Biochemist: A lone tryptophan sits on a strand in this site, among helices bearing tyrosine and phenylalanine. The target is an RNA-binding S4 domain-containing protein: MEKEKLRLDKYLWAIRLFKTRSQAGDACDNGKVKFNRENTKASRSVQVGDEYEVKTENKRWVIKVTGLLFKRVQYIDAIKFYTDITPPEELDRIQFQAAVFHTGKRMSKQGRPSKKDKRDLDSFMDI

The starting design is a three-helix minibinder: SREHREELRQQINSATSYMIVYAGMIRSGEDSPEDIRDKATAIVEVLGQVRRTVREHFRGRRARRLRRVARMLQRPFRAVAAQ

Here is the predicted structure of the unmutated complex.
């Protein structure tokens, strides 16, 4: 007898890639979630080691399941249940720089970013 | 070692991804202050992991720069997390 199965829509919602379980299910139904490069069902049973491609509002993810999660938790805890394996070349460099400068601008007295600031962020991404 | 470089790559990916999502949360205005603080806390933690991995397993000018940049990136998110 298998123990409790974990649906893909529930898992994706639990790790906070989607705000609601309905949104996670819709993403599966609309081809935004792929397993083995093919669309997958919201009802798919999740296993540790599975790799998924997930298109969300903010970015395209490639994740590897490192643990099963049956309830939605805080972001600090959710990161323990998957690894972000998105290829570095697919990460939006301009979006990342904007995110950092927008956040820093609100919390900082500093003006526009310097050439050095942009080079530092590029170096962070290019490891 | 190769294993530690792969671990570092994954940590950088995670930090980068969370910062991109954070910007989207701010832009949309649809997320609670608690969720925003939670994301900021997670970003600080993952950047801390980057700094520890580099300190423990990497040497040289590139390693020092990476640690410095990761520390610098933590600052605004620490401020948000502390609200």
């Amino acid at each position: 007898m298998e123990k409790e199965k974990l649906r893909l829509d529930k898992y994706l919602w639990a790790i906070r890639l989607f705000k609601t379980r309905s949104q996670a299910g819709d993403a599966c139904d609309n081809g935004k979630v792929k397993f083995n490069r093919e669309n997958t069902k919201a009802s798919r049973s999740v296993q540790v080691g599975d790799e998924y491609e997930v298109k969300t509002e903010n970015k395209r993810w490639v994740i590897k399941v490192t643990g099963l999660l049956f309830k939605r938790v805080q972001y600090i805890d959710a990161i323990k249940f998957y690894t972000d394996i998105t290829p570095p070349e697919e990460l939006d460099r301009i979006q990342f720089q904007a995110a950092v400068f927008h956040t820093g601008k609100r919390m900082s007295k500093q003006g526009r970013p310097s050439k050095k600031d942009k080079r530092d962020l590029d170096s962070f991404m290019d490891i | 070692s190769r294993e530690h470089r792969e671990e570092l790559r994954q940590q950088i990916n995670s930090a980068t991804s969370y910062m991109i999502v954070y910007a989207g949360m701010i832009r949309s205005g649809e997320d609670s202050p608690e969720d925003i603080r939670d994301k900021a806390t997670a970003i600080v933690e993952v950047l801390g992991q980057v700094r520890r991995t580099v300190r423990e397993h990497f040497r040289g000018r590139r390693a020092r720069r990476l640690r410095r940049v990761a520390r610098m990136l933590q600052r605004p998110f620490r401020a948000v997390a502390a609200q």

Structural biologist: That tryptophan is the target's W61, and the binder's first helix lies against it. All structures and binding effects here are computed predictions, not experimental measurements. Each mutant is built on the running best and compared with it, and only improvements carry forward.

Biochemist: How does binding shift, if at all, with P76E in the third helix?

Structural biologist: It is predicted to shift sharply downward. The proline rests against target T103 and G104. With glutamate, this binder cannot be placed reliably, so there are no new contacts to explain the drop.

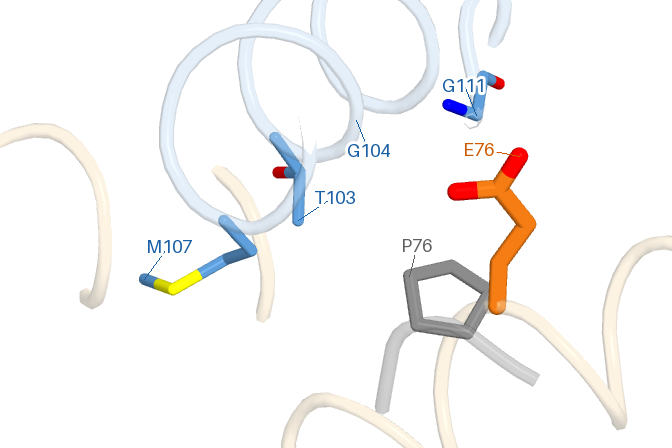
P76E near target T103 and G104, with the old side chain gray, the new one orange and target residues blue. In every panel, a dashed line is a polar contact in that particular model; some don't hold up in repeat predictions, and the text doesn't count them.

Biochemist: Up, down or flat for R27S, in the first helix?

Structural biologist: Flat, as modelled. The arginine only grazes target N58 and Q95, and serine makes no lasting contact, so there was probably little to lose.

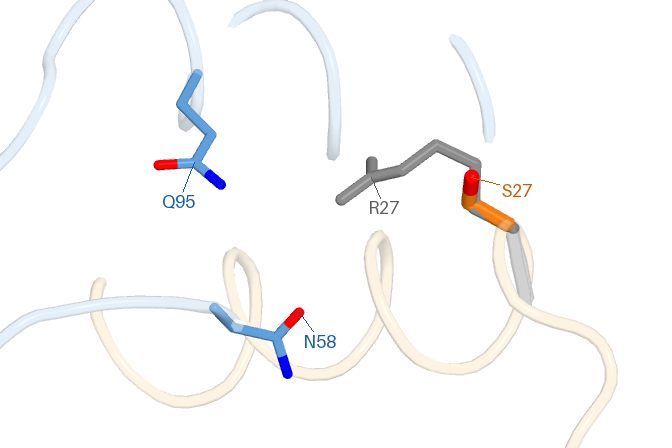
R27S beside target N58 and Q95.

Biochemist: Good or bad for binding: S17E with Y18I, both in the first helix?

Structural biologist: Very bad, by prediction, with no dependable complex. S17 hydrogen-bonds to target K59 and D84, while Y18 touches target W61, Y75 and I79 and hydrogen-bonds to Y82. Glutamate might crowd and repel D84, but either mutation could be responsible.

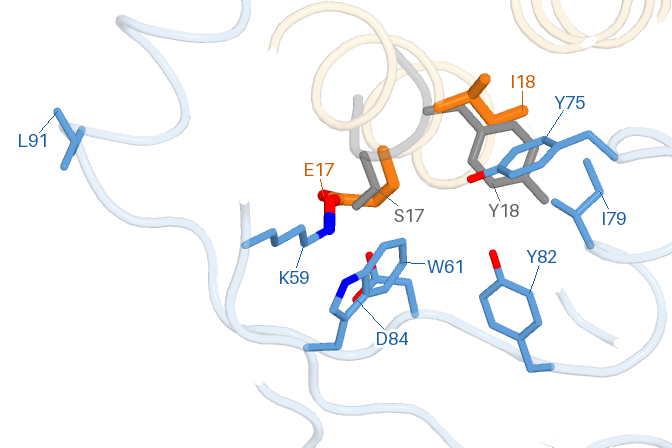
S17E and Y18I among target K59, W61, Y75, I79, Y82 and D84.

Biochemist: Does Y18L, with E45W in the second helix, reduce affinity?

Structural biologist: No, it raises predicted affinity, and both mutations enter the running best. Leucine keeps only target I79 of the tyrosine's partners. The glutamate touched target I76, whereas tryptophan spans I76, I79 and K80. Its broad ring plausibly covers those isoleucines better, though the credit belongs to the pair.

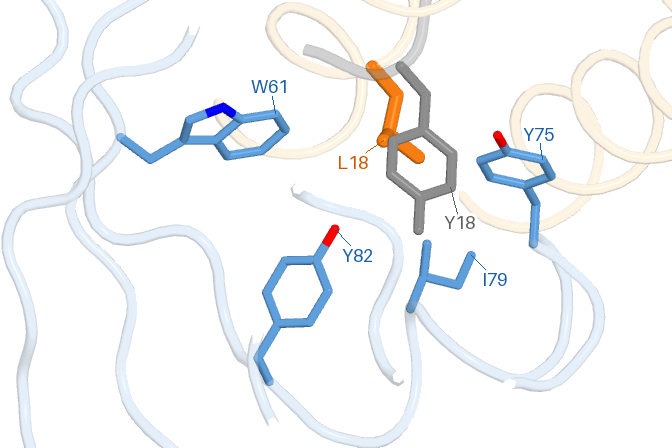
Y18L with target W61, Y75, I79 and Y82.

Biochemist: Would N13T with S14Q, in the first helix, leave binding unaffected?

Structural biologist: No, binding is expected to rise, and both are kept. Position 13 trades target P88 and L91 for D84 and T86. S14 hardly reached target D84, but the longer glutamine lies against I79, Y82 and D84 and hydrogen-bonds to Y82, apparently filling a gap.

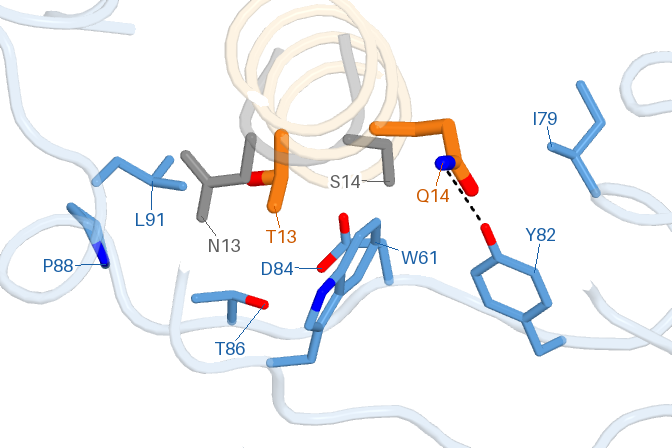
N13T and S14Q near target I79, Y82, D84, T86, P88 and L91.

Biochemist: Does the mutant with S17T and, in the second helix, K39N hold on more tightly?

Structural biologist: Seemingly not; its modelled grip stays similar. Threonine still touches target K59 and W61 and keeps the hydrogen bond to D84, though not to K59. Asparagine meets target Y75 as lysine did.

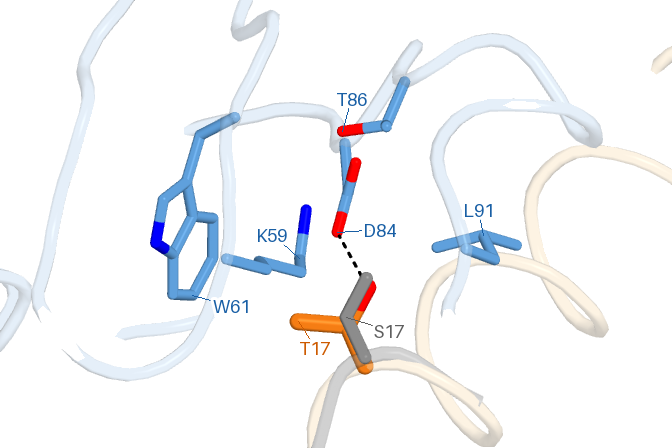
S17T beside target K59, W61 and D84.

Biochemist: How does binding shift with T13N and W45Y?

Structural biologist: Downward, in the prediction. Asparagine stays against target D84 and hydrogen-bonds to the T86 backbone. Tyrosine keeps target I76 and I79 but loses K80. The smaller ring may cover too little, though the mutations aren't separated here.

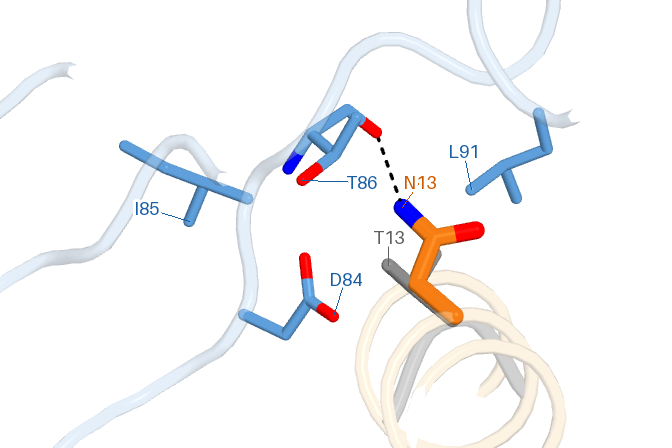
T13N beside target D84 and T86.

Biochemist: Up, down or flat for T41Y, in the second helix?

Structural biologist: Far down, as computed. Threonine just brushes target I76. Tyrosine makes fuller contact, but the binder moves, and its L8 and I12 lose target I127. The ring may be too bulky for the original arrangement.

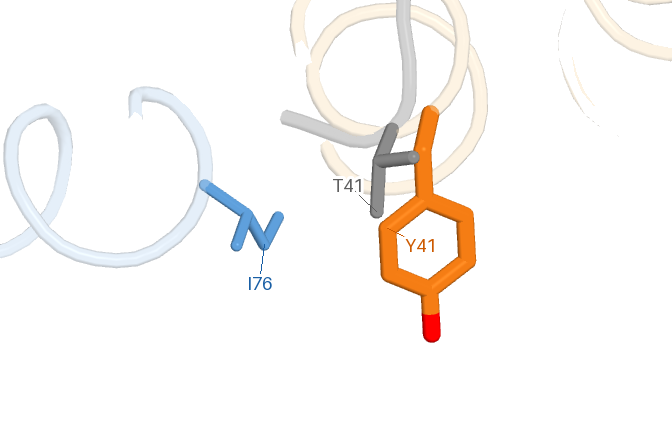
T41Y next to target I76.

Biochemist: Good or bad: R9A in the first helix with D38V in the second?

Structural biologist: Very bad for predicted binding. R9 only skimmed target I127, and alanine has no stable partner. D38 touches target Q74 and Y75 and hydrogen-bonds to the Y75 backbone; valine merely touches Y75. Salt bridges elsewhere to target R16 and K19 also disappear. I suspect the lost aspartate, but can't exclude R9A.

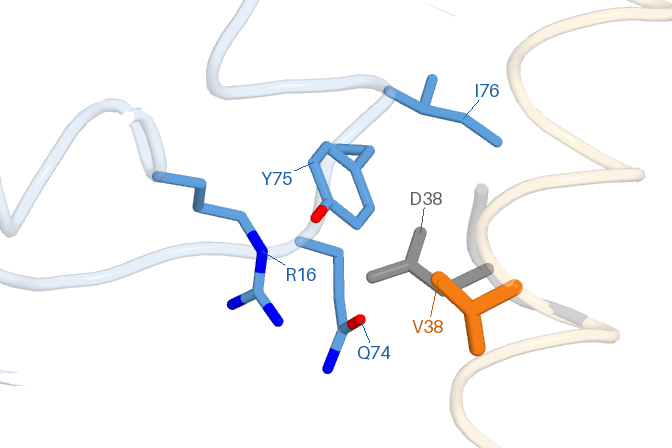
D38V near target R16, Q74, Y75 and I76.

Biochemist: Does Y22S in the first helix, with R65K in the third, reduce affinity?

Structural biologist: No, computed affinity stays about level. Serine gives up the tyrosine's contact with target T103. Lysine preserves the salt bridge to target D120 without arginine's close approach to the like-charged R119. The effects may be small or may cancel.

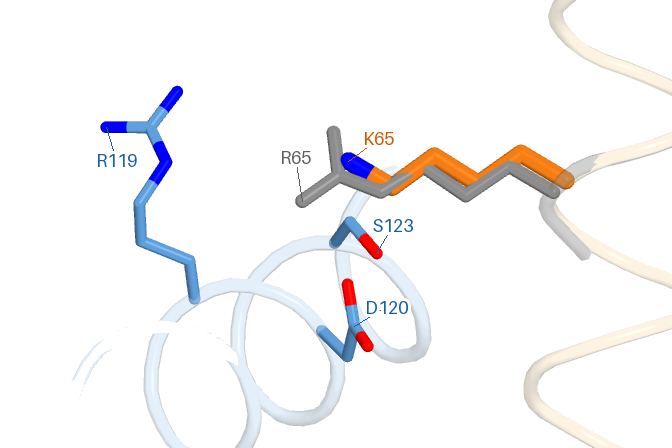
R65K near target R119, D120 and S123.

Biochemist: Is it true that L8K, early in the first helix, leaves binding unaffected?

Structural biologist: No, predicted binding drops steeply. Leucine nestles against target I127, and the lysine mutant finds no convincing placement. A charged side chain probably suits that greasy contact poorly.

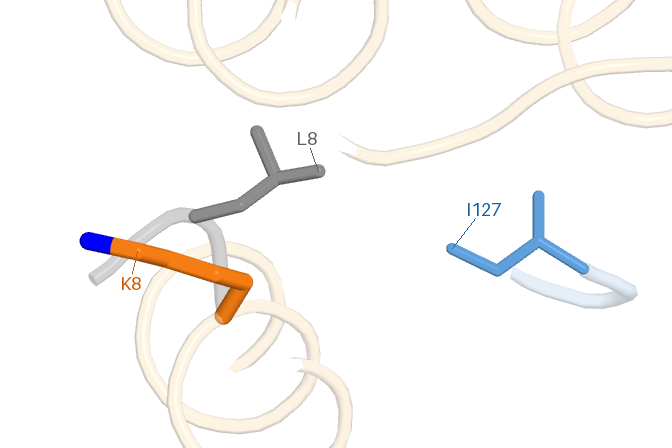
L8K next to target I127.

Biochemist: Does P76E, made on the present running best, hold on more tightly?

Structural biologist: Seemingly yes, by prediction, and it is carried forward. Glutamate exchanges proline's contacts with target T103 and G104 for a salt bridge to R106 in the same loop. This mutation fared very poorly in the starting design, so perhaps the intervening mutations seat the binder well enough for the charges to pair.

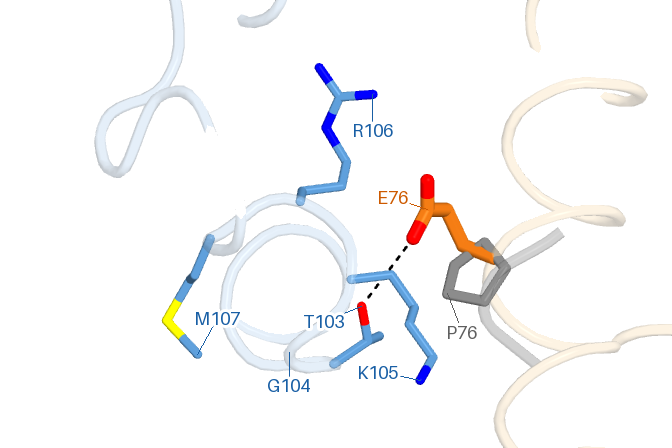
P76E with target T103, G104 and R106.

Biochemist: Which way, if any, does binding shift with S17G and Y22D?

Structural biologist: Steeply downward in the model, with no trustworthy bound arrangement. Glycine removes the hydroxyl that bonded to target K59 and D84 and may loosen the helix. Aspartate puts a charge where tyrosine lay against target A99 and T103. Either could do harm.

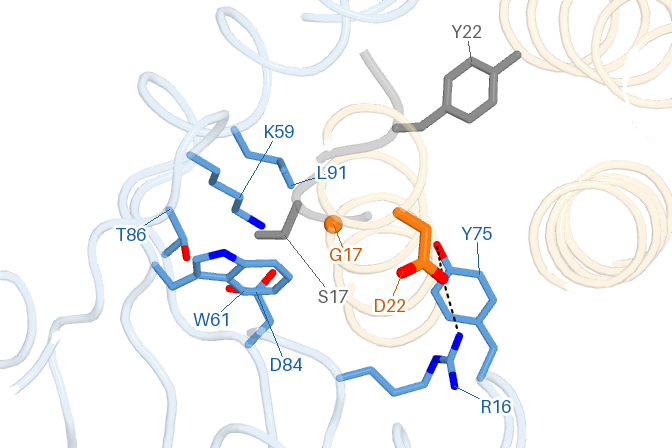
S17G and Y22D with target R16, K59, W61, Y75 and D84.

Biochemist: Up, down or flat for the reversion Q14S?

Structural biologist: Predicted binding goes a long way down. Serine scarcely reaches target D84 and loses I79 and Y82, including the hydrogen bond. Binder S17 also loses its bond to target K59. This isolates position 14 and suggests that glutamine's reach matters.

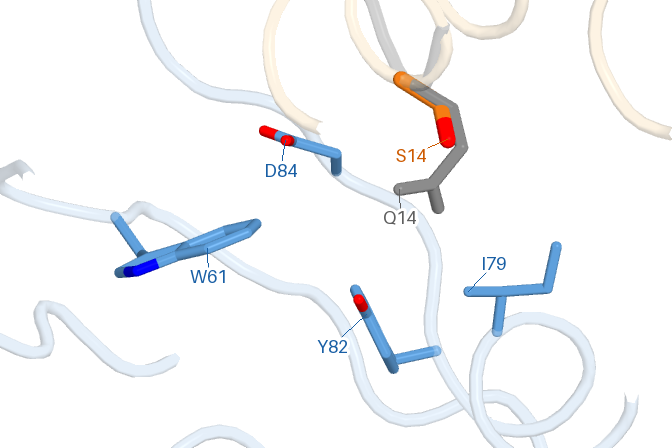
Q14S among target W61, I79, Y82 and D84.

Biochemist: Good or bad: T13N with Q14F?

Structural biologist: Neither, as predicted. Asparagine touches target P88 and L91 instead of D84 and T86. Phenylalanine covers target I79, Y82 and D84 like glutamine, without the hydrogen bond. Filling that space may count for more than the bond, although the second mutation clouds the comparison.

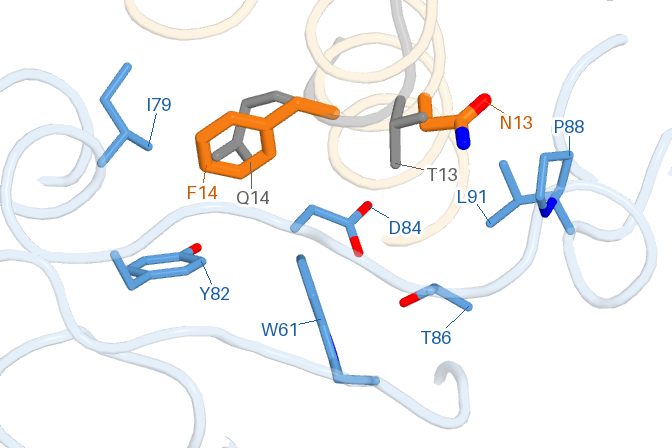
Q14F and T13N near target I79, Y82, D84, T86, P88 and L91.

Biochemist: Does D38S reduce affinity?

Structural biologist: Yes, it greatly reduces expected affinity. Serine keeps aspartate's contacts with target Q74 and Y75 and even adds a hydrogen bond to Q74, so the local contacts don't explain it. The binder does shift, with its L8 and I12 leaving target I127.

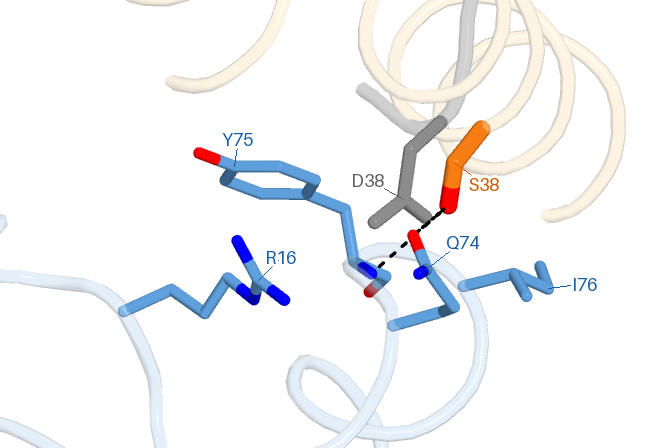
D38S near target R16, Q74, Y75 and I76.

Biochemist: Would D38E leave binding unaffected?

Structural biologist: Yes, essentially unaffected in the prediction. Glutamate stays against target Q74 and Y75, losing the backbone hydrogen bond but gaining a salt bridge to target R16. Set beside the serine and valine mutants, that suggests negative charge is what matters here.

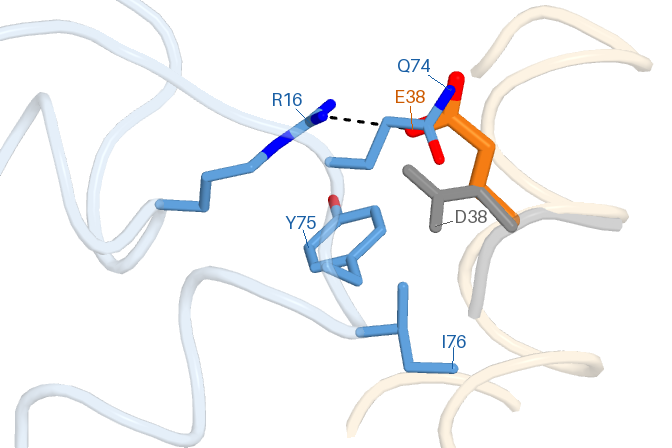
D38E near target R16, Q74, Y75 and I76.

Biochemist: Does L18P, with L47A in the second helix, hold on more tightly?

Structural biologist: Seemingly not; its modelled grip loosens drastically, leaving no credible complex. L18 touched target I79, and L47 touched target F124. Proline could distort the first helix and alanine could leave a hollow, but their shares are unknown.

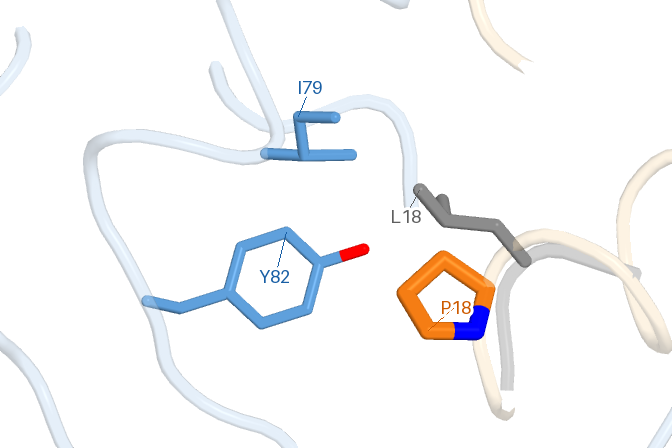
L18P beside target I79 and Y82.

Biochemist: How does binding shift with I20E, in the first helix?

Structural biologist: Strongly downward, as computed. Isoleucine fits among target K59, L91, D92, Q95 and F96, while glutamate retains only Q95. A carboxylate is probably unwelcome in that partly hydrophobic spot, especially near D92.

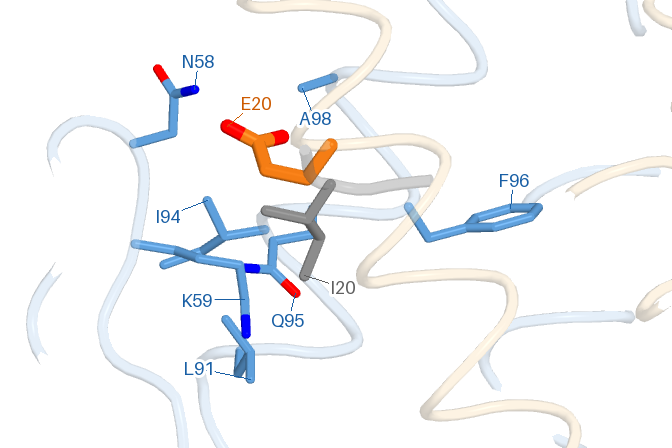
I20E among target K59, L91, Q95 and F96.

Biochemist: Which design comes out best overall?

Structural biologist: The one carrying N13T, S14Q, Y18L, E45W and P76E. It is predicted to bind far better than the start, with a confidently modelled interface: SREHREELRQQITQATSLMIVYAGMIRSGEDSPEDIRDKATAIVWVLGQVRRTVREHFRGRRARRLRRVARMLQREFRAVAAQ

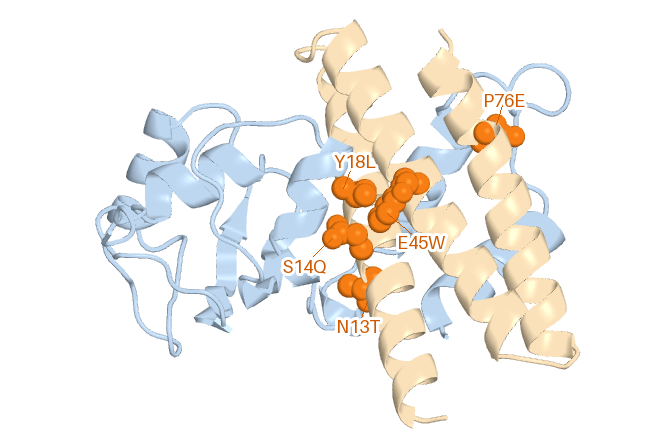
The whole final complex, with the target pale blue, the binder pale orange and side chains that differ from the start as orange spheres.

Biochemist: So what does this target want from a binder?

Structural biologist: The predictions favor a first helix with hydrophobic side chains at 8, against target I127, and at 20, against target L91 and F96. They favor enough bulk at 14 to reach target I79 and Y82, and probably a small hydroxyl-bearing residue at 17, beside target W61 and D84. Leucine at 18 and tryptophan at 45 are favored as a pair around target I76 and I79. So is an acid at 38, near target R16 and Y75, and glutamate at 76 facing target R106, though that helped only with the other retained mutations present.

They argue against charge at 8 or 20, serine at 14 or 38, and a large ring at 41. Glycine and proline within the first helix also look risky, although each came with a second mutation. Positions 27, 39 and 65 appear more forgiving of the substitutions tried.